# Mutating an antibody Fv against an antibiotic biosynthesis monooxygenase

The site on this antibiotic biosynthesis monooxygenase from Pseudomonadota mixes acidic, basic and hydrophobic side chains. A binder has to cover the greasy parts without leaving nearby charges buried and unpaired. All structures and binding outcomes here are computed, and none has been measured.

Target sequence: MPTTPTIARIWRGRTRRDIADAYEPYLRAEGIPPLEKTALGVQLLREDRDTETWFTTISYWADMQAMTAFTKGEPTKVHHLDRDAEFLIELPERIEIHRILVDRRGLR

Starting Fv: VH: DVQLQESGPSLVKPSQTLSLTCSVTGDSKKIFLWSWIRKFPGNRLEYMGYVLFNGKTAYNPSLKSRISITRDTSKNQYYLDLNSVTTEDTATYYCANLKLNYWGQGTLVTVSA VL: DIVLTQSPATLSVTPGNSVSLSCRASQSISTNLHWYQQKSHESPRLLIKYATQSVSGIPSRFSGSGSGTDFTLSINSVETEDFGMYFCQQSYSVPDTFGGGTKLEIK

Structure prediction before any mutation:
């Protein structure tokens, strides 16, 4: 039986536009692999705005228990990467945790 | 913690190149951007430009092609070269990372015949 | 370049009184405005980041407000150690720019 995700874990961070192209490969290399090991799915999204670039990481989990095993503690706590304090305009304080109500992305 | 220290000549003649060194000590692994800022007589501050850990640079257009910021990661040093100086380039020069609030002590460079 | 205009150029105050320093940007910079203090023979010291955010180690009498083009640094109950130069700096677009400064001096 394929496992259907019921939880989305959403991280958002923003950088100045002039350093966004340096942050993206850093985030790909350091932020994504830990999620790929344990999540049912991972998306990294980028939106360039007038002065800032926003990055969004969405990870998908079977339930809260699976996600809490990954976080090893408080589920909304942000685990910052070593260089996030320099790259990000503001360090995010919380992770968004959403119950997935509809998912039509072609998950198995 | 990170410390920044500027070094170089205090007197440069007009038309010469002003060359300064920023020496970095401490845990610099968290620093990806190194900048130069100068303060003119009369307390006006100017952001001159930066170099990233990957060598990419961005410069204040007011300095055009006169400025070069480079790095030597093996020595933990960052350099400012400002070509064709005039007396209007007399200032206190700082190396800094504004985002993490690291500043060198500043070095006064006078451009005089 | 984005021009930051600080006013007044000089502000004389008796210790214990409160003051406000103004910084106005030539275009909207959202909240990408930072405040620095610089005393004679010292490097600039960050007081407020991103218009309103506190900085560790800075006394709570310093606060910032504003967004867009109009920004204010407030100092409640000025102390003798607060006299010196104050600069605003924008990080909205390259090149970063600084305001012309406000000198805070004893009345």
């Amino acid at each position: 039986m394929p496992t259907t995700p019921t939880i989305a874990r959403i991280w958002r961070g923003r950088t100045r536009r002039d350093i966004a192209d340096a942050y993206e490969p850093y985030l790909r290399a350091e932020g994504i692999p830990p999620l790929e090991k344990t999540a049912l799915g991972v998306q990294l999204l980028r939106e360039d705005r007038d002065t800032e670039t926003w990055f969004t990481t969405i990870s998908y989990w079977a339930d809260m228990q699976a996600m809490t095993a990954f976080t090893k503690g408080e589920p909304t706590k942000v685990h910052h990467l070593d260089r996030d304090a320099e790259f990000l305009i503001e360090l995010p304080e919380r992770i968004e945790i959403h119950r997935i109500l509809v998912d039509r992305r072609g998950l198995r | 913690d990170v410390q920044l220290q500027e070094s170089g000549p205090s007197l440069v003649k007009p038309s010469q190149t002003l060359s300064l060194t920023c020496s970095v000590t401490g845990d610099s692994k968290k620093i990806f951007l190194w900048s130069w800022i100068r303060k003119f007589p009369g307390n006006r501050l100017e952001y001159m430009g930066y170099v990233l850990f990957n060598g990419k640079t961005a410069y204040n257009p007011s300095l055009k092609s006169r400025i070069s910021i480079t790095r030597d990661t093996s020595k933990n040093q960052y350099y400012l070269d400002l070509n064709s100086v005039t007396t209007e380039d007399t200032a206190t020069y700082y190396c800094a990372n504004l985002k993490l609030n690291y500043w060198g002590q500043g070095t006064l460079v006078t451009v005089s015949a | 370049d984005i021009v930051l205009t600080q006013s007044p150029a000089t502000l004389s105050v008796t210790p214990g009184n409160s003051v406000s320093l103004s910084c106005r940007a030539s275009q909207s910079i959202s909240t990408n405005l930072h405040w620095y203090q610089q005393k004679s023979h010292e490097s600039p010291r960050l007081l407020i980041k991103y218009a309103t955010q506190s900085v560790s180690g800075i006394p709570s009498r310093f606060s910032g407000s504003g967004s867009g083009t109009d920004f204010t640094l407030s100092i409640n109950s000025v102390e003798t150690e607060d006299f010196g130069m104050y600069f605003c700096q924008q990080s909205y677009s390259v090149p970063d720019t600084f305001g012309g400064g406000t000198k805070l001096e004893i009345k």

Numbering is sequential along each chain, and residues without a heavy-chain or light-chain label belong to the target. Each mutant is built on and compared with the baseline, the best design so far.

## 1. Heavy-chain L100P and light-chain V94T

Carrying heavy-chain L100P and light-chain V94T, the Fv is predicted to attach less firmly. In the baseline, the CDR-H3 leucine rests on A85 and E86, and the CDR-L3 valine on D18. The mutant cannot be placed reliably, so its contacts are unknown. Proline may distort the loop, but either mutation could be responsible. Neither is kept.

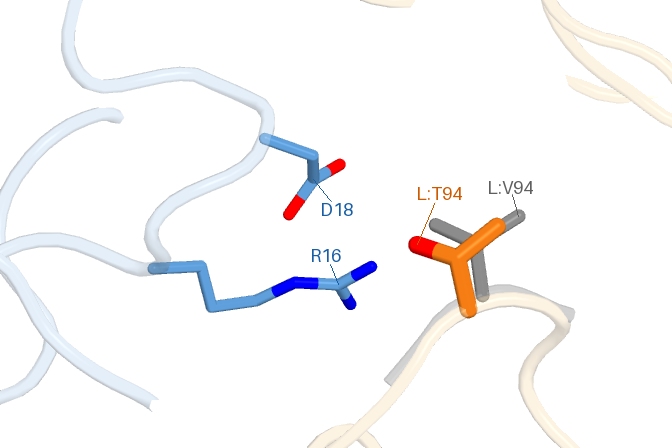
Light-chain V94T near R16 and D18, overlaid on the earlier design's pose, with the old side chain gray, the new one orange and target residues blue. Each close-up shows one of several predicted models, with close polar atoms joined by dashes; the description keeps to bonds found in a majority of the models.

## 2. Heavy-chain L98F

Heavy-chain L98F gives a tighter predicted binder than the baseline. The CDR-H3 leucine has no stable contact, whereas phenylalanine lies against R16 and I19 and hydrogen-bonds to E86 through its backbone. These gains seem to outweigh the packing lost by heavy-chain K99 and L100. This mutant becomes the baseline.

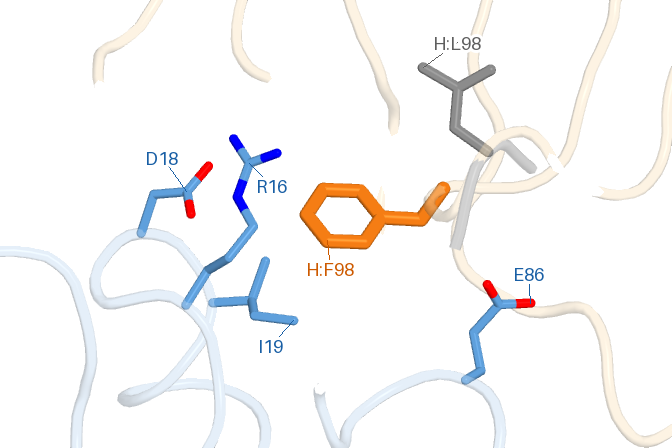
Heavy-chain L98F with R16, D18, I19 and E86, the old binder overlaid on the new pose.

## 3. Light-chain T31N and Y50M

Against the baseline, light-chain T31N with Y50M likely wins on predicted binding. In CDR-L1, asparagine grazes R14 and E90, where threonine had no lasting contact. In CDR-L2, methionine keeps the tyrosine's contact with I89 and reaches E90. Light-chain Q53 also gains a hydrogen bond to E90, and heavy-chain L33 meets I19. Better coverage around E90 may explain the gain, though neither mutation can be credited alone. Both are carried forward.

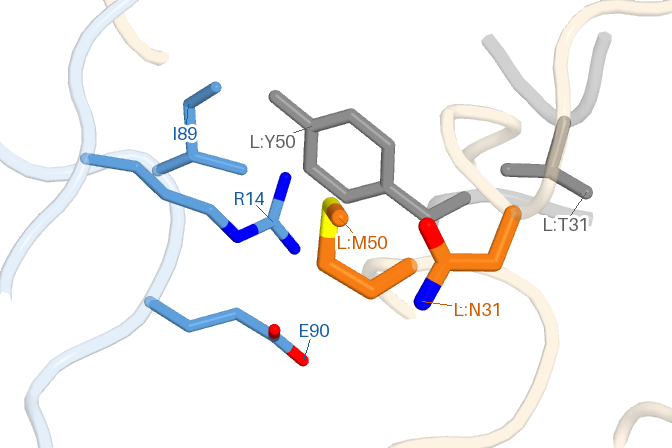
Light-chain Y50M and T31N with R14, I89 and E90.

## 4. Heavy-chain F98N

Our model suggests that heavy-chain F98N leaves recognition about unchanged. The ring's packing on R16 and I19 and the backbone bond to E86 give way to a hydrogen bond from asparagine to the E86 backbone. Heavy-chain F32 picks up I19. An aromatic ring therefore seems optional here if a link to E86 survives. The baseline stays.

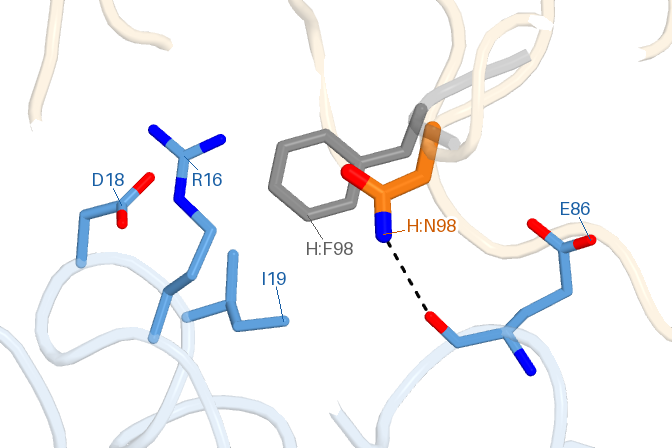
Heavy-chain F98N with R16, D18, I19 and E86.

## 5. Heavy-chain F32N and light-chain D96L

With heavy-chain F32N and light-chain D96L, the Fv is expected to attach far less firmly. The CDR-H1 phenylalanine packs against R83 and E86, while asparagine only brushes R83. In CDR-L3, leucine still touches R16 but cannot form the aspartate's salt bridge. Lost packing and an unpaired arginine are both plausible costs. The pair is dropped.

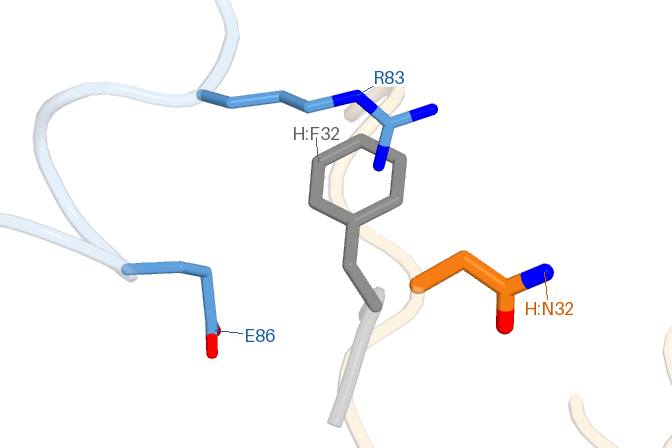
Heavy-chain F32N with R83 and E86.

## 6. Heavy-chain F98L and K99V

Heavy-chain F98L with K99V gives a much looser predicted binder. The restored leucine loses the phenylalanine's contacts with R16, I19 and E86. Valine touches E86 but cannot replace the lysine's hydrogen bonds to the backbone of A85 and L88. Since leucine already fared worse than phenylalanine, the lysine's share of the loss is uncertain. Neither mutation is kept.

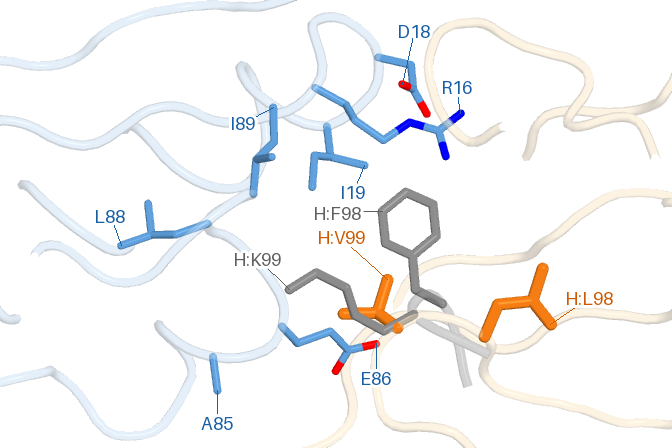
Heavy-chain K99V and F98L with R16, I19, A85, E86 and L88.

## 7. Heavy-chain I31K and light-chain Y92N

In the prediction, heavy-chain I31K with light-chain Y92N likely beats the baseline on binding. The CDR-H1 isoleucine only skims E86, whereas lysine lies along D82 and R83. Nearby, heavy-chain K29 reaches D82, and the backbones of heavy-chain K30 and L33 bond to R83 and E86. In CDR-L3, asparagine touches T51 as tyrosine did. The new contacts point to a better-seated CDR-H1, although the mutations are not tested separately. Both enter the baseline.

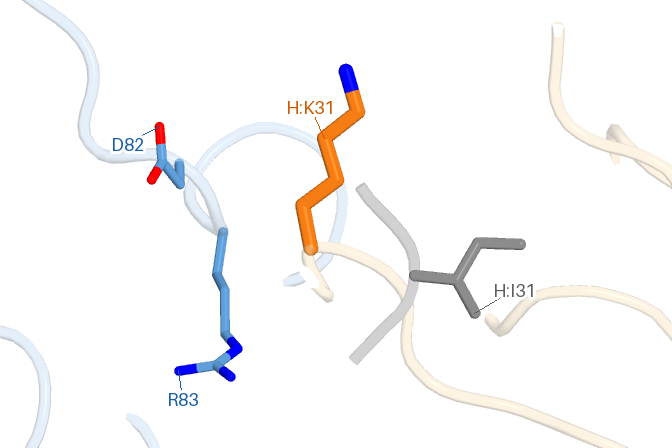
Heavy-chain I31K with D82 and R83, the old binder overlaid on the new pose.

## 8. Light-chain V94Y

Our model suggests that light-chain V94Y has little effect on recognition. Tyrosine rests against D18 just as valine does, so there appears to be room for a ring but no new partner for it. Valine stays.

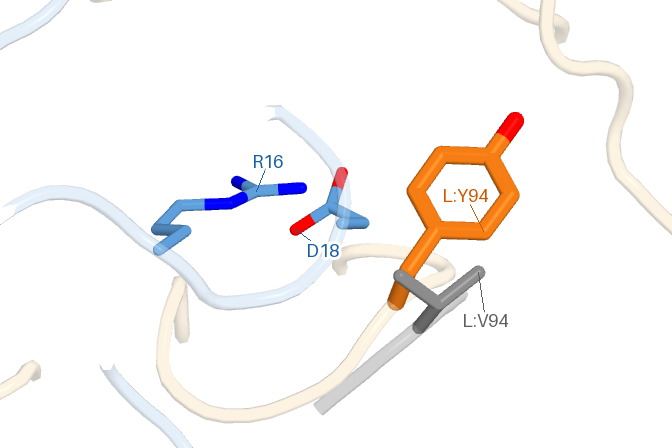
Light-chain V94Y with R16 and D18.

## 9. Heavy-chain L33F and light-chain V94Y

Carrying heavy-chain L33F and light-chain V94Y, the Fv should attach about as firmly, by prediction. Phenylalanine keeps the leucine's packing on E86 and F87 and adds R83, but the backbone bond to E86 goes. Tyrosine again sits on D18. As the light-chain mutation is neutral alone, the heavy-chain one looks like an even trade. The baseline is unchanged.

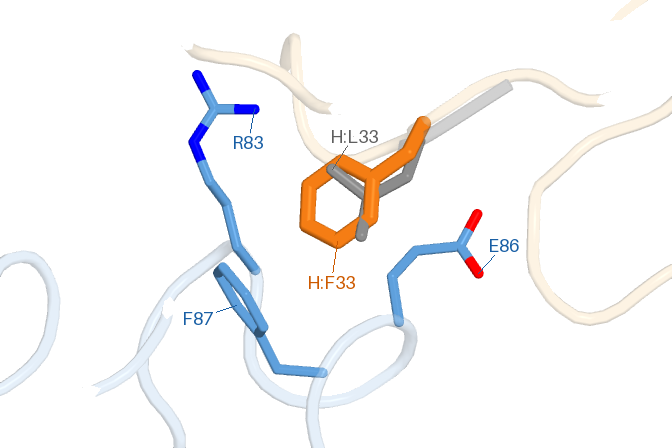
Heavy-chain L33F with R83, E86 and F87.

## 10. Light-chain N92M

Light-chain N92M yields a predicted binder about as tight as the baseline. Methionine replaces asparagine against T51, and the light-chain S91 backbone gains a bond to R16, while heavy-chain K31 leaves R83. Tyrosine, asparagine and methionine all reach T51, which suggests an unselective contact. Asparagine is retained.

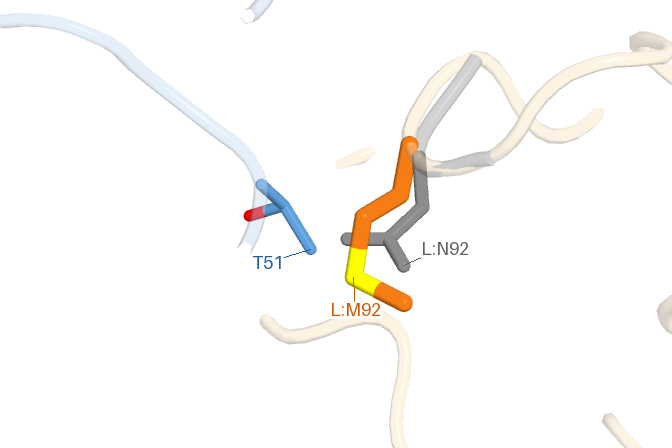
Light-chain N92M with T51.

## 11. Heavy-chain F53M and K99F

Against the baseline, heavy-chain F53M with K99F likely loses heavily on predicted binding. In CDR-H2, methionine preserves the packing on Y26, R83 and F87. The new CDR-H3 phenylalanine touches F87, L88 and I89 but gives up the lysine's bonds to the A85 and L88 backbone. CDR-H1 also loses D82, and heavy-chain K31 sits close to the like-charged R83. Hydrophobic contact seems a poor substitute for those bonds, though the methionine may contribute. Both are discarded.

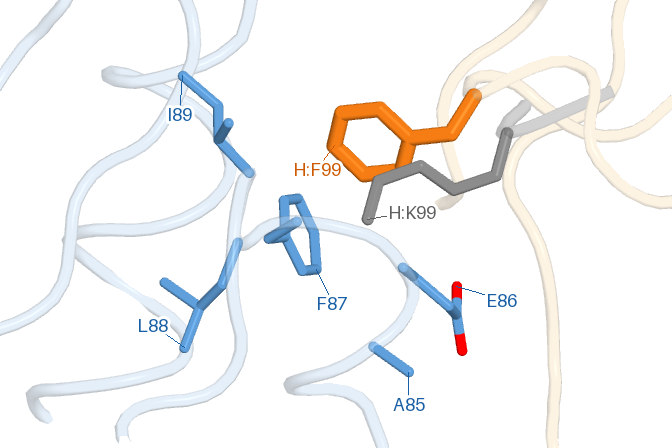
Heavy-chain K99F with A85, E86, F87, L88 and I89.

## 12. Heavy-chain K31W and light-chain V94N

Our model suggests that heavy-chain K31W with light-chain V94N hinders recognition. Tryptophan covers D82 and R83 as lysine does and adds E86, but heavy-chain K29 loses D82. Asparagine only grazes R16 and D18, where valine packed on D18. Removing a positive charge near D82 or loosening the D18 contact could each account for the loss. The baseline stands.

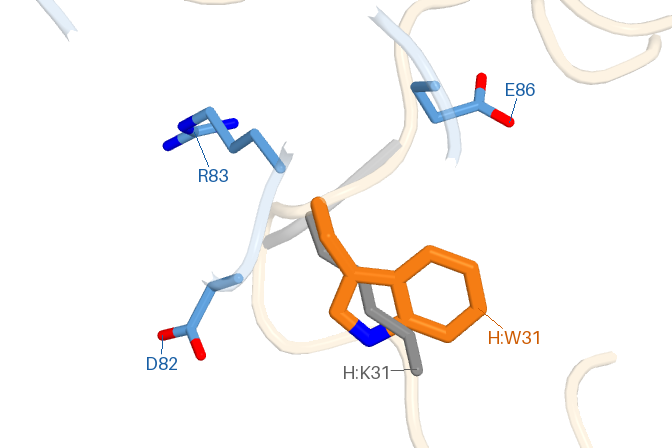
Heavy-chain K31W with D82, R83 and E86.

## 13. Heavy-chain K99L and light-chain N92L

With heavy-chain K99L and light-chain N92L, the Fv is predicted to hold on far less firmly. The CDR-H3 leucine still touches E86 but cannot bond to the A85 and L88 backbone, and CDR-H1 loses contacts with D82 and R83. The CDR-L3 leucine keeps T51. Because methionine is tolerated at that light-chain position, the missing lysine is the likelier cause. Neither mutation is kept.

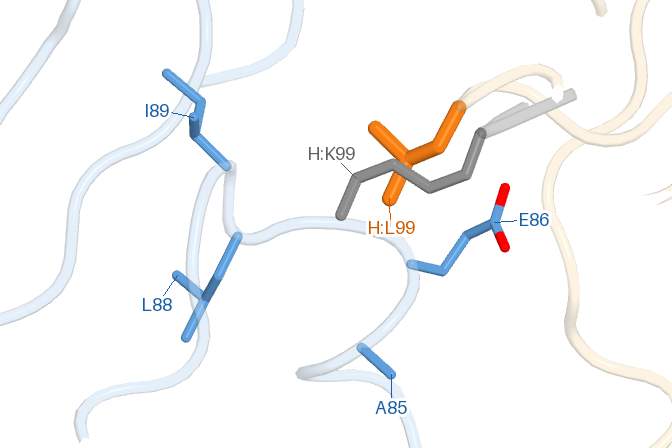
Heavy-chain K99L with A85, E86, L88 and I89.

## 14. Light-chain M50I

Light-chain M50I produces a binder modelled to be about as tight as the baseline. Isoleucine keeps the methionine's contact with I89 and also touches E90. Either medium-sized hydrophobic side chain seems adequate for covering I89. Methionine stays.

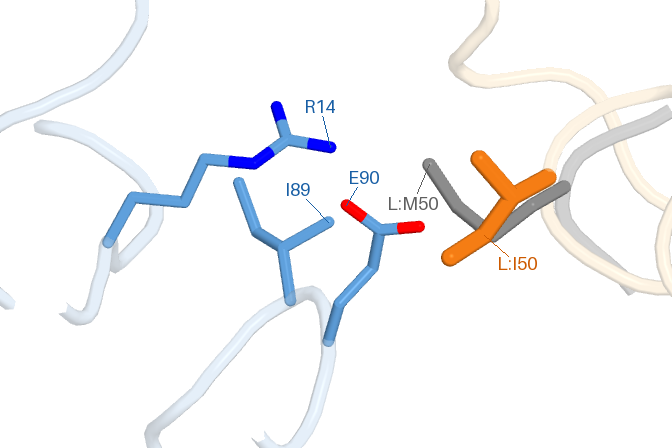
Light-chain M50I with R14, I89 and E90.

## 15. Heavy-chain L33R and light-chain Q53H

Heavy-chain L33R with light-chain Q53H likely falls far behind the baseline in predicted binding. Arginine abandons the leucine's packing on E86 and F87 and its backbone bond to E86, settling against I19 and close to the positive R16. Histidine loses the glutamine's hydrogen bond to E90 and finds no stable replacement. Charge repulsion and lost bonds may both matter. The pair is dropped.

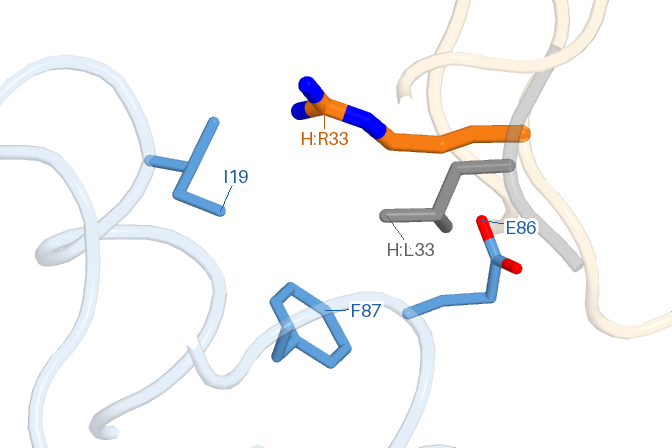
Heavy-chain L33R with I19, E86 and F87.

## 16. Heavy-chain L52S and F98Y

Our model suggests that heavy-chain L52S with F98Y severely hinders recognition. In the baseline, the CDR-H2 leucine and CDR-H3 phenylalanine both cover I19, and the latter also engages R16 and E86. No dependable pose emerges for the mutant. Adding polarity at both positions may spoil the packing around I19, but there are no contacts to confirm this. Neither is kept.

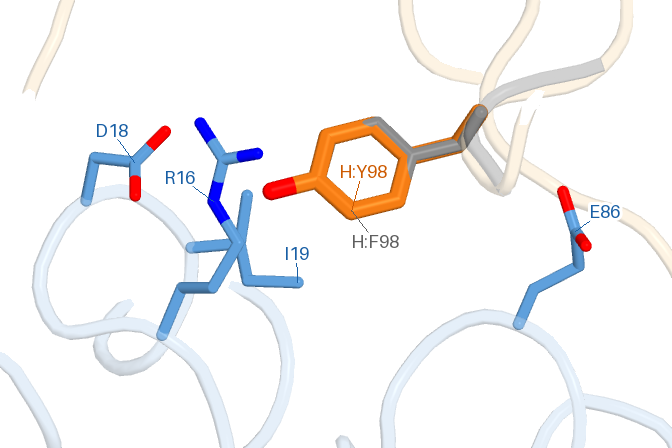
Heavy-chain F98Y with R16, D18, I19 and E86, overlaid on the earlier design's pose.

## 17. Heavy-chain F98E and K99L

Carrying heavy-chain F98E and K99L, the Fv is expected to attach much less firmly. Its placement is too uncertain to give contacts. The mutations remove the ring that meets R16 and I19 and the amine that bonds to the A85 and L88 backbone. Glutamate might also repel E86. The baseline stays.

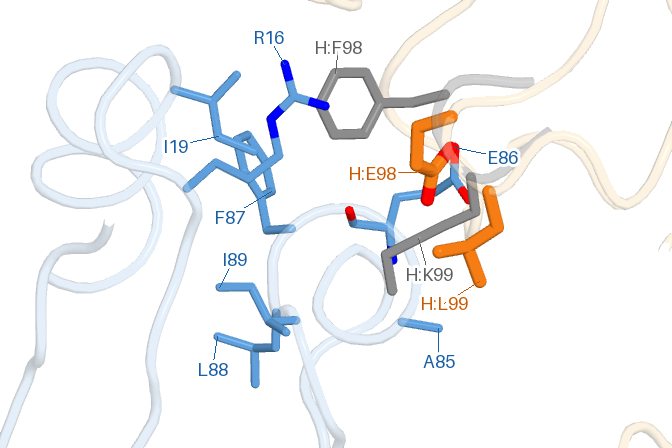
Heavy-chain F98E and K99L with R16, I19, A85, E86 and L88, overlaid on the earlier design's pose.

## 18. Heavy-chain N54K

Heavy-chain N54K gives a binder predicted to be about as tight as the baseline. The CDR-H2 asparagine only brushes A22, and lysine makes no lasting contact, so the position appears peripheral. Asparagine stays.

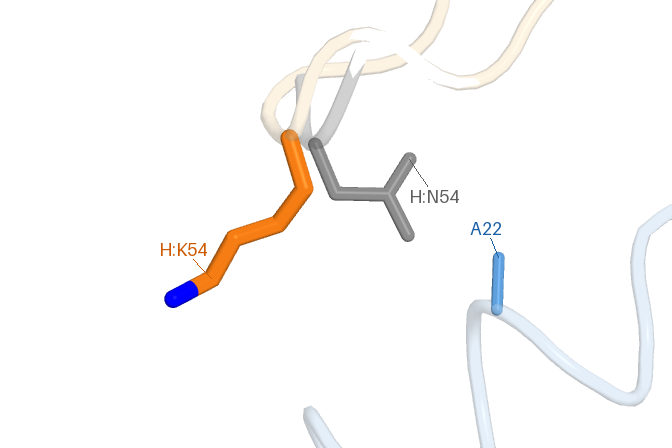
Heavy-chain N54K with A22.

## The final design and what the target wants

The best design is mutant 7, which carries heavy-chain I31K and L98F and light-chain T31N, Y50M and Y92N. It is predicted to bind far better than the starting Fv, with a confidently modelled interface.

Final Fv: VH: DVQLQESGPSLVKPSQTLSLTCSVTGDSKKKFLWSWIRKFPGNRLEYMGYVLFNGKTAYNPSLKSRISITRDTSKNQYYLDLNSVTTEDTATYYCANFKLNYWGQGTLVTVSA VL: DIVLTQSPATLSVTPGNSVSLSCRASQSISNNLHWYQQKSHESPRLLIKMATQSVSGIPSRFSGSGSGTDFTLSINSVETEDFGMYFCQQSNSVPDTFGGGTKLEIK

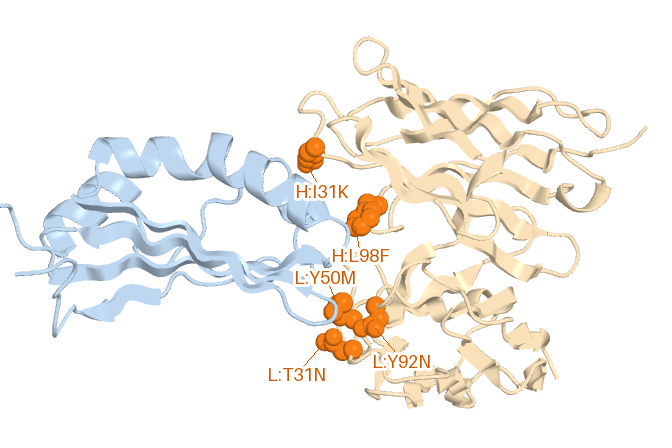
The final complex, with the target pale blue, the binder pale orange and the side chains that differ from the start as orange spheres.

The predictions favor hydrogen bonding around E86, supplied by heavy-chain N97 and the backbones of heavy-chain L33 and F98. At heavy-chain 98, phenylalanine and asparagine both link to E86 and serve about equally. Heavy-chain 99 appears to want lysine, whose amine suits the backbone carbonyls of A85 and L88. Every mutant lacking it fares far worse, though each has a second mutation.

Hydrophobic side chains suit heavy-chain 52 on I19, heavy-chain 32, 33 and 53 around E86 and F87, and light-chain 50 on I89. The favored polar pairings are heavy-chain K29 and K31 near D82, heavy-chain Y50 with D18, light-chain D96 with R16, and light-chain Q53 with E90. Light-chain 92 and 94 and heavy-chain 54 accept some substitutions without predicted gain.

With the caveat that all come from double mutants, the predictions disfavor replacing heavy-chain K99 with a hydrophobic residue, removing the acid that pairs with R16, placing arginine beside R16, and making the cover over I19 more polar.